Biochemist: The target is a RidA family protein from a Gammaproteobacteria bacterium, and the binder is a 93-residue minibinder.

Target sequence: MRPLLLLILTWLLTSPALADQHVQHIVSEQAAALRLPFSDGVQVGNIIFMSGTLGVTPADFKLVSGGITTETHQIFANMKALLASQNASLSDIFKCTVMMRDIAEWPKFNEIYVTYFPGDKPARSAFGANGLALGAAVEMECWATAGSD

Starting design: GELTIKEDDEDGVNIAYIEDEDGDEMFVLDVDNLIVFKEKDDDKLYVILDDATLLEFDTEGWEFDDDFLEKVVDLLKENGIDVPEKVEKYVNR

Predicted starting complex, target first:
């Protein structure tokens, strides 16, 4: 009677699966070397939350020249690389938030954006902002499922 | 503006030609870890490698004609950039 009650109580007290949610920080070597005050992404369960991504070359963290066109392509390349490091791809993205320095550039952004999602499109919010880091024309924050396949 | 998209992505090769109301055109190749893009009125073709390095190539006088994709593939090969074999089957279509 008493040993069985102890086992049941221990089982109830040690069901930490409900409380043991791992947060995995994804930090590139460049981000670590630069001591950036954020992770490149964070995985919680099977969801990858990517930081807002800018059209910068990873080697020197410099904004590419060419405005929204080159910056948008570079953002997608940077997201592909991050997701690939987690065995995921652009097709695993299910939500994006798009921030533009000038909302009038929405049509040009869309023109490029759709080329990277040839199948199903992620859910999306998009809006103009009063400036972006590094003077960027565009920044994207996307969330993806972790590489399950 | 109105967008016209041509896509061919049955084997993980994404090739798109985009046209807006102003007649502007853009080419995008997105395959594996390679991105290639060019605007019609820009004499430069851009390549983003698997390490996210951006390269520029002069393509003065290039048109989005039937030979365009072949020229892109040849340019990449001439510059030592690996082109996934699955892309080459679209060159002769």
């Amino acid at each position: 009677m008493r040993p069985l009650l102890l086992l049941i109580l221990t089982w109830l007290l040690t069901s930490p699966a409900l409380a043991d949610q791992h947060v995995q920080h994804i930090v590139s070597e460049q981000a670590a070397a630069l001591r950036l005050p954020f992770s490149d992404g964070v995985q919680v369960g099977n969801i990858i939350f990517m930081s807002g991504t800018l059209g910068v070359t990873p080697a020197d963290f410099k904004l590419v020249s060419g405005g929204i066109t080159t910056e948008t392509h570079q953002i997608f390349a940077n997201m592909k690389a991050l997701l690939a490091s987690q065995n995921a791809s652009l097709s695993d993205i299910f939500k994006c938030t798009v921030m533009m320095r000038d909302i009038a550039e929405w049509p040009k952004f869309n023109e490029i954006y759709v080329t990277y999602f040839p199948g199903d499109k992620p859910a999306r919010s998009a809006f103009g902002a009063n400036g972006l880091a590094l003077g960027a024309a565009v920044e994207m924050e996307c969330w993806a499922t972790a590489g399950s396949d | 503006g109105e967008l016209t998209i041509k896509e061919d992505d049955e084997d993980g090769v994404n090739i798109a030609y985009i046209e807006d109301e102003d007649g502007d055109e853009m080419f995008v190749l997105d395959v594996d870890n390679l991105i290639v893009f060019k605007e019609k009125d820009d004499d430069k073709l851009y390549v983003i490698l698997d390490d996210a390095t951006l390269l520029e190539f002069d393509t003065e006088g290039w048109e989005f004609d039937d030979d365009f994709l072949e020229k892109v593939v040849d340019l990449l090969k001439e510059n030592g950039i690996d082109v996934p074999e699955k892309v080459e089957k679209y060159v002769n279509r």

How do they sit together?

Structural biologist: The binder lays a sheet of strands across the target's helices. Its first three strands cover the target's stretch from Glu111 to Pro118, while its later strands meet the helix running from Thr69 to Lys80 and nearby loops. Binder Asp30 and Glu39 form salt bridges with target Lys80 and Lys108. Every structure and binding effect we discuss is predicted by computation, not measured.

Biochemist: Each step is judged against the best design so far, the parent sequence. Are N33S and A52G together predicted to improve on the start?

Structural biologist: Yes, an improvement, and both are carried forward. In a binder loop, Asn33 only grazes target Lys80, and Ser33 has no lasting contact. On strand 6, Gly52 keeps alanine's backbone hydrogen bond to target Gln74 but no longer touches target Pro58. Elsewhere, binder Asp30 gains packing against Lys80, while binder Leu3, Ile5 and Glu39 lose some. Removing a methyl group may ease a tight fit, but this step cannot separate the swaps.

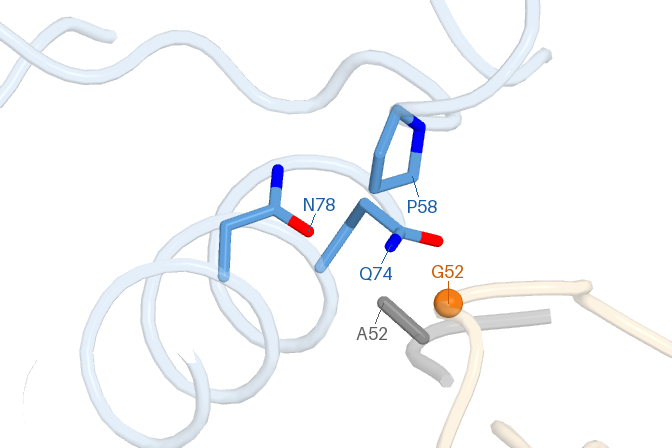
A52G beside target Pro58, Gln74 and Asn78, with the old side chain gray, the new one orange and target residues blue. Here and below, any dashes link polar atoms that lie close in one sampled model; a bond that most other predictions lack is treated as absent in the text.

Biochemist: Is M26Y expected to enhance or reduce affinity?

Structural biologist: It is expected to reduce it sharply. Binder Met26, on strand 3, rests against target Lys108, Glu111 and Ile112. With tyrosine, the binder has no reliable placement. Methionine can bend to fit among these side chains, whereas a broad, rigid ring probably cannot.

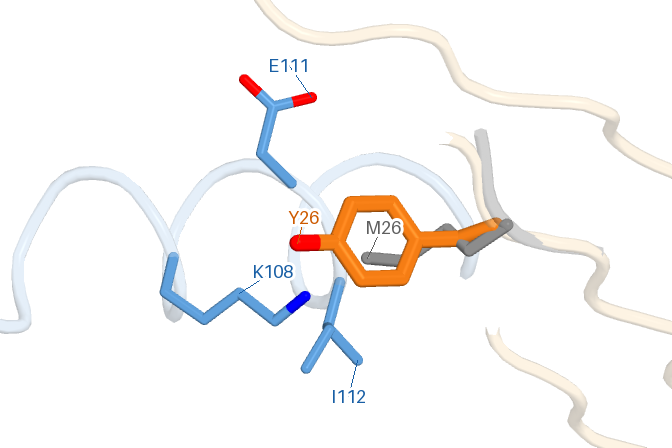
M26Y, overlaid on the parent's pose, with target Lys108, Glu111 and Ile112.

Biochemist: How would E39L change engagement with the target?

Structural biologist: It greatly weakens predicted engagement. On strand 4, binder Glu39 pairs its negative charge with target Lys108. Leucine gives up that salt bridge and leans on target Thr69, and binder Tyr46 loses contact with target Thr70. Nonpolar packing seems a poor substitute for the charge pair.

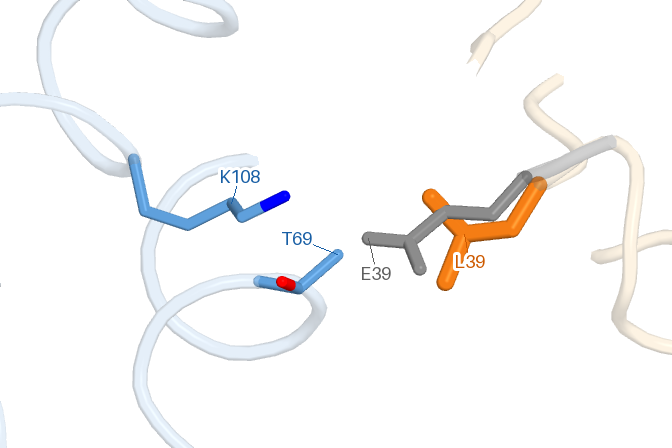
E39L with target Thr69 and Lys108.

Biochemist: True or false: F37A makes for a weaker binder in the predictions.

Structural biologist: True, much weaker. Binder Phe37, also on strand 4, lies against target Thr70 and His73. Alanine removes the whole ring, and the complex no longer takes a convincing arrangement. I infer that the ring fills space needed to seat the sheet on this helix.

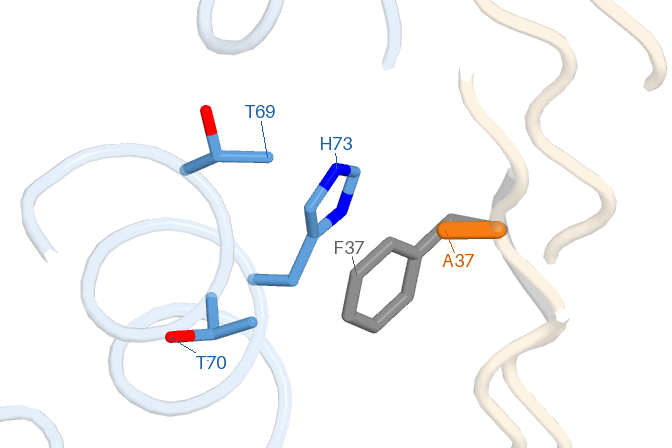
F37A, overlaid on the parent's pose, with target Thr69, Thr70 and His73.

Biochemist: Is predicted binding better after G52D, or not?

Structural biologist: It is far worse. Binder Asp52 retains the backbone hydrogen bond to target Gln74 and adds contact with target Pro58. An added contact need not be favorable, though. Where the backbone comes this close, a carboxylate may be cramped and partly cut off from water.

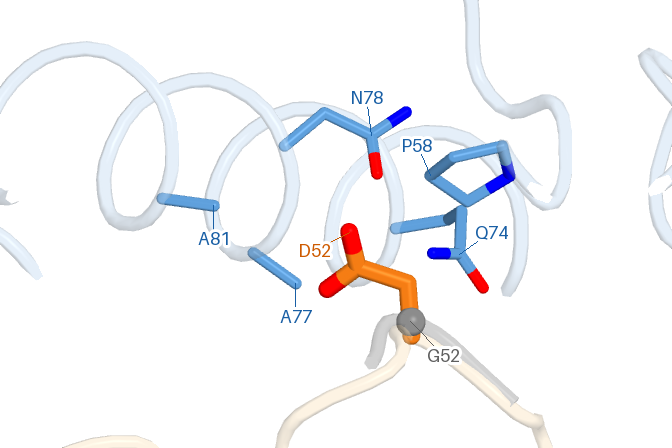
G52D with target Pro58, Gln74, Ala77 and Asn78.

Biochemist: What is the net effect of F37L on the parent sequence?

Structural biologist: A large net loss in predicted binding. The binder's ring against target Thr70 and His73 is gone, and the docking becomes uncertain. Leucine is still hydrophobic but is smaller and branched, so the site appears to need phenylalanine's size or flat face as well.

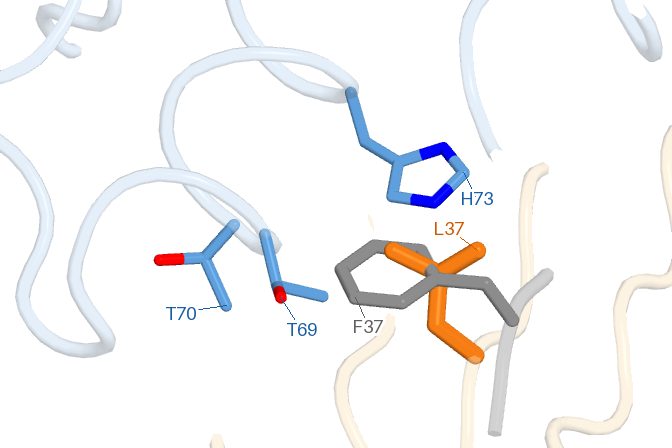
F37L with target Thr69, Thr70 and His73.

Biochemist: Is the variant with E2G and I35L predicted to be an improvement?

Structural biologist: No, a big step backward. Binder position 2, in a loop, has no stable target contact either way. On strand 4, binder Ile35 touches target Ala77 and Tyr116, but leucine keeps only Tyr116. Isoleucine branches closer to the backbone, which suits strands and may fit this patch better, although the glycine could also contribute.

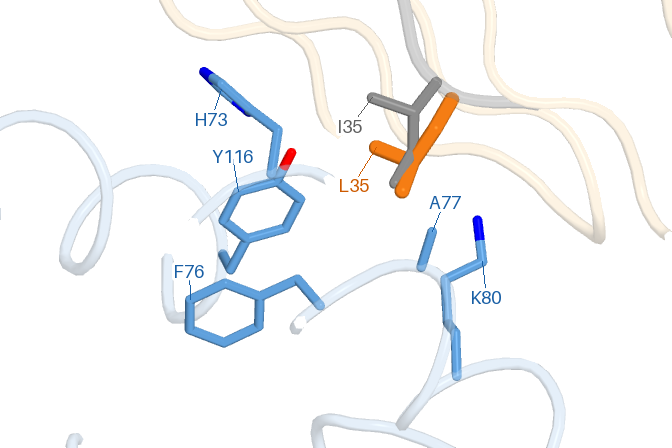
I35L with target His73, Ala77, Lys80 and Tyr116.

Biochemist: Should we expect F37Q with E56P to enhance or reduce affinity?

Structural biologist: Expect a steep reduction, with no dependable model of the complex. Glutamine puts a polar amide where the binder's ring meets target Thr70 and His73. Binder Glu56 has no regular target contact, but proline there could disrupt strand 6 by removing a backbone hydrogen bond donor. Either swap could be costly.

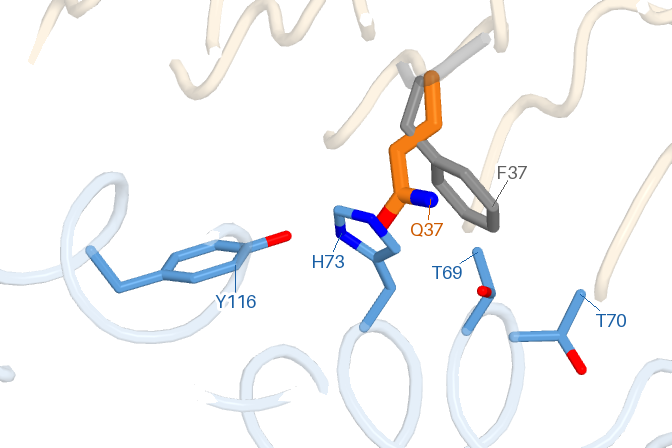
F37Q, overlaid on the parent's pose, with target Thr69, Thr70, His73 and Tyr116.

Biochemist: What would G52S do to engagement?

Structural biologist: It weakens predicted engagement, though less severely than aspartate. Binder Ser52 keeps the backbone bond to target Gln74, touches Pro58 and adds a hydrogen bond to Asn78. Binder Lys6 also reaches target Pro118. These gains don't explain the loss. Since alanine, aspartate and serine all meet Pro58, I suspect the spot is most comfortable without a side chain.

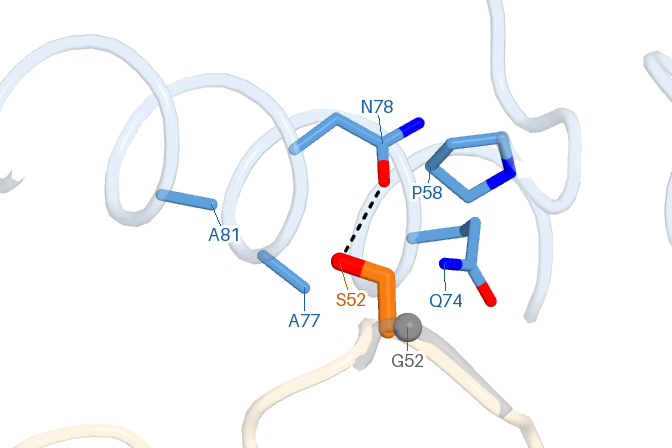
G52S with target Pro58, Gln74, Ala77 and Asn78.

Biochemist: True or false: E7R with A16V weakens predicted binding.

Structural biologist: False, it is predicted to be stronger, and both swaps join the parent sequence. On strand 1, binder Glu7 has no persistent contact in the parent. Arg7 hydrogen-bonds to the backbone of target Val114 and Thr115 and lies against Pro118. That suits arginine, since a helix end offers free carbonyl oxygens. On strand 2, binder Val16 touches Thr115 as alanine does, with more bulk. Binder Leu3, Ile5 and Asp9 also regain contact with target Glu111, Val114 and Pro118, respectively. The credit belongs to the pair.

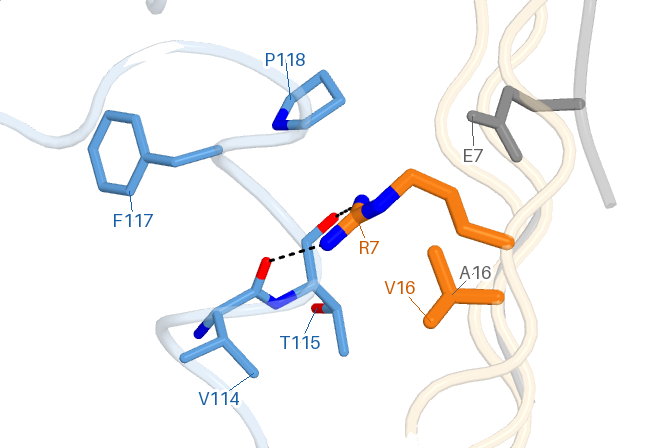
E7R and A16V, with the old binder overlaid on the new pose, beside target Val114, Thr115, Phe117 and Pro118.

Biochemist: Does binding come out better after R7H and D30V?

Structural biologist: No, it is computed to be far worse. Binder His7 still touches target Pro118 but loses the backbone hydrogen bonds, and binder Ile5 and Asp9 lose their packing. On strand 3, binder Val30 contacts target Lys80 and Tyr116 but cannot form aspartate's salt bridge. Polar interactions vanish at both sites, so either could account for the drop.

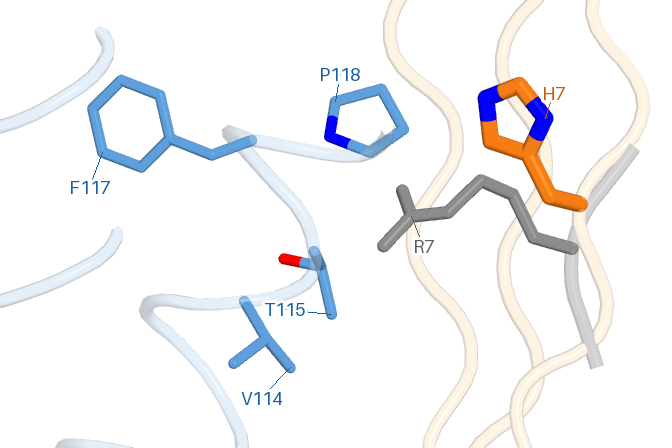
R7H with target Val114, Thr115, Phe117 and Pro118.

Biochemist: What is the net effect of R7N with L34A?

Structural biologist: A heavy net loss in modelled binding. Binder Asn7 keeps target Pro118 but seems too short to reach arginine's backbone partners. Binder position 34, on strand 4, only brushes target Lys80 either way, though losing leucine might loosen the binder's own fold. The backbone bond to Lys80 shifts from binder Asp32 to Val31, while binder Asp9 and Asp30 lose packing against target Pro118 and Tyr116. Neither swap is isolated.

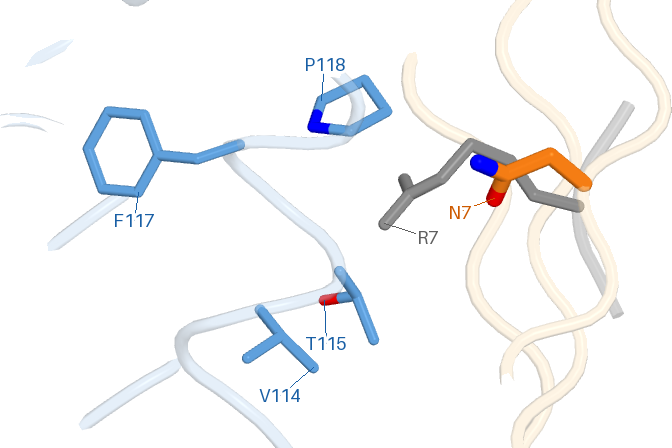
R7N with target Val114, Thr115, Phe117 and Pro118.

Biochemist: Are E10D and I35Y predicted to improve on the parent sequence?

Structural biologist: No, they are a major step backward, leaving the binder's position uncertain. Binder Glu10, on strand 1, has no consistent target contact, and aspartate preserves its charge. That makes Tyr35 the likelier cause, though unproven: its ring may overfill the space isoleucine occupies against target Ala77 and Tyr116.

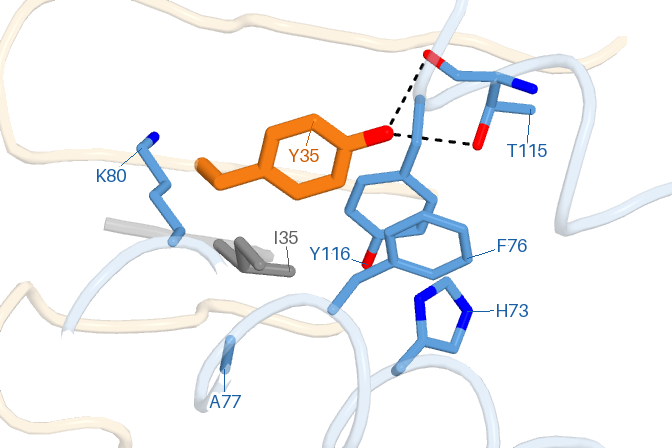
I35Y with target Phe76, Ala77, Lys80 and Tyr116.

Biochemist: Is R7K with E39Q expected to be enhancing or reducing?

Structural biologist: Expected to be strongly reducing. Binder Lys7 stays positive and against target Pro118, but hydrogen-bonds to that residue's backbone instead of Val114 and Thr115. Binder Asp9 loses its Pro118 contact. Binder Gln39 still touches target Thr69 but, being neutral, forfeits the salt bridge to Lys108. Both swaps look conservative, yet each removes a specific interaction, and their costs cannot be separated.

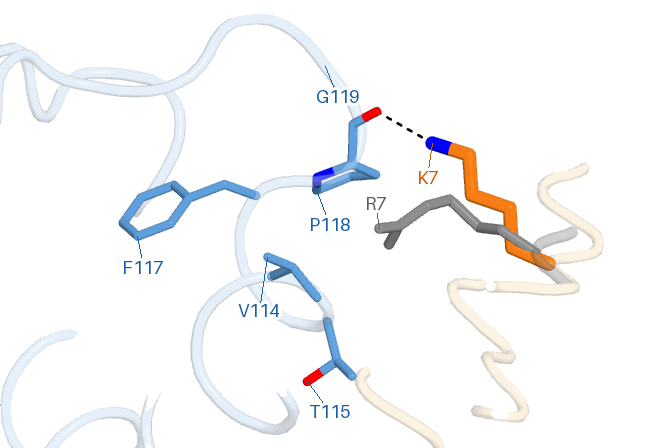
R7K with target Val114, Thr115, Pro118 and Gly119.

Biochemist: How would R7H and F37D change engagement?

Structural biologist: They weaken predicted engagement drastically, and no trustworthy pose emerges. Histidine replaces the binder arginine that reaches the backbone of target Val114 and Thr115, while aspartate puts a small, charged group where the ring covers target Thr70 and His73. The earlier single swaps at position 37 suggest that losing the ring could be enough.

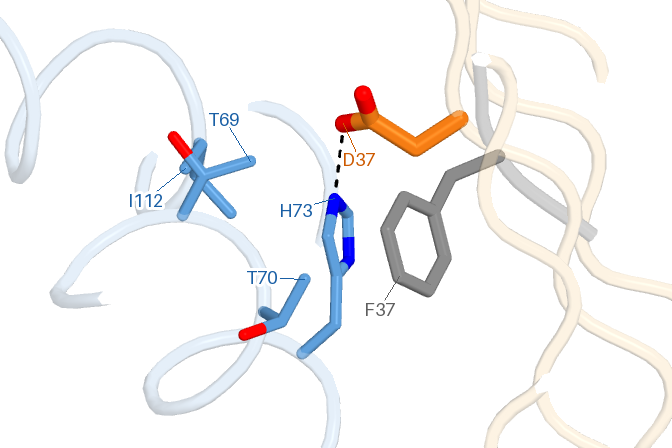
F37D with target Thr69, Thr70, His73 and Ile112.

Biochemist: True or false: K77E is predicted to make the binder weaker.

Structural biologist: False, it is predicted to bind more strongly, and the swap is kept. Position 77 lies on the binder's first helix, where neither lysine nor glutamate holds a contact with the target. The charge reversal might act through the binder's fold or longer-range electrostatics, but the contacts offer no explanation.

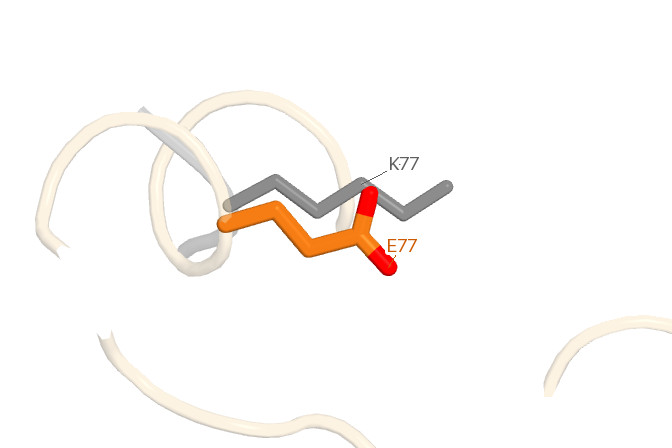
K77E on the binder, with no target residue close enough to be drawn.

Biochemist: Is predicted binding better with D9M and E39N, or not?

Structural biologist: It is much worse. On strand 1, binder Met9 rests on target Pro118 just as aspartate does. Binder Asn39, short and neutral, loses the salt bridge to target Lys108 and scarcely reaches Thr69. Methionine may share the blame, but every replacement of Glu39 breaks that bridge and appears in a poorer design.

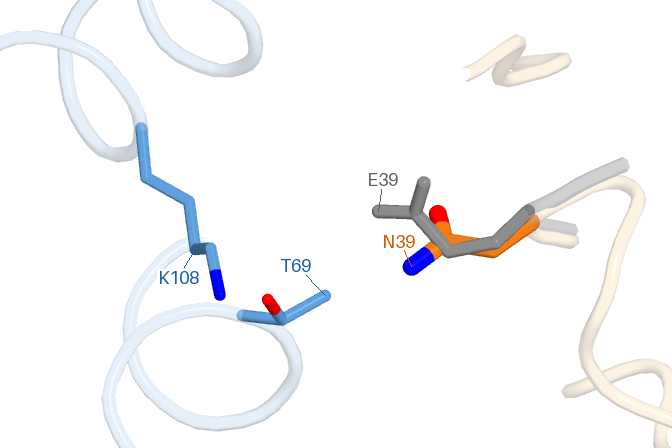
E39N with target Thr69 and Lys108.

Biochemist: Which design is best overall?

Structural biologist: The one carrying E7R, A16V, N33S, A52G and K77E. It is predicted to bind far better than the start, with a confidently modelled interface.

Final design: GELTIKRDDEDGVNIVYIEDEDGDEMFVLDVDSLIVFKEKDDDKLYVILDDGTLLEFDTEGWEFDDDFLEKVVDLLEENGIDVPEKVEKYVNR

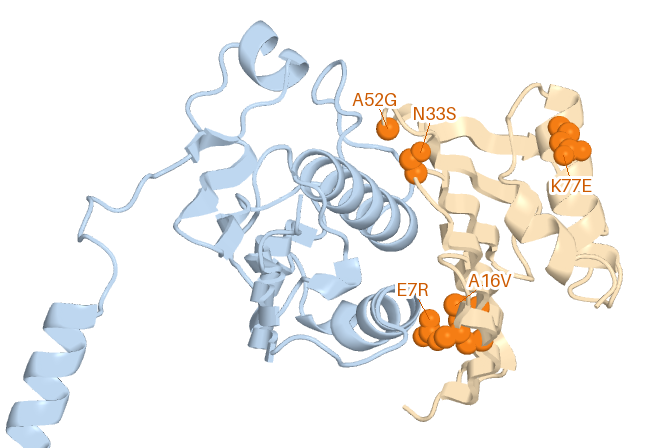
The whole final complex, with the target pale blue, the binder pale orange and side chains that differ from the start as orange spheres.

Biochemist: So what does this target want from a binder?

Structural biologist: The predictions favor a sheet with closely fitted side chains. On the binder, that means an aromatic Phe37 against target Thr70 and His73, a flexible Met26 against Glu111 and Ile112, and a negative Glu39 paired with Lys108. Glycine suits position 52, where the backbone bonds to target Gln74.

They also favor binder Arg7 reaching the backbone of target Val114 and Thr115, Val16 on Thr115, Ile35 against Ala77 and Tyr116, and Asp30 paired with Lys80, although that evidence comes from combined swaps. Binder Glu77 helps from outside the interface.

They argue against removing the ring at 37, neutralizing 39, adding a side chain at 52 or putting tyrosine at 26, and more tentatively against replacing Arg7 or Ile35. Here, neither a similar side chain nor an extra contact guarantees that predicted binding holds up.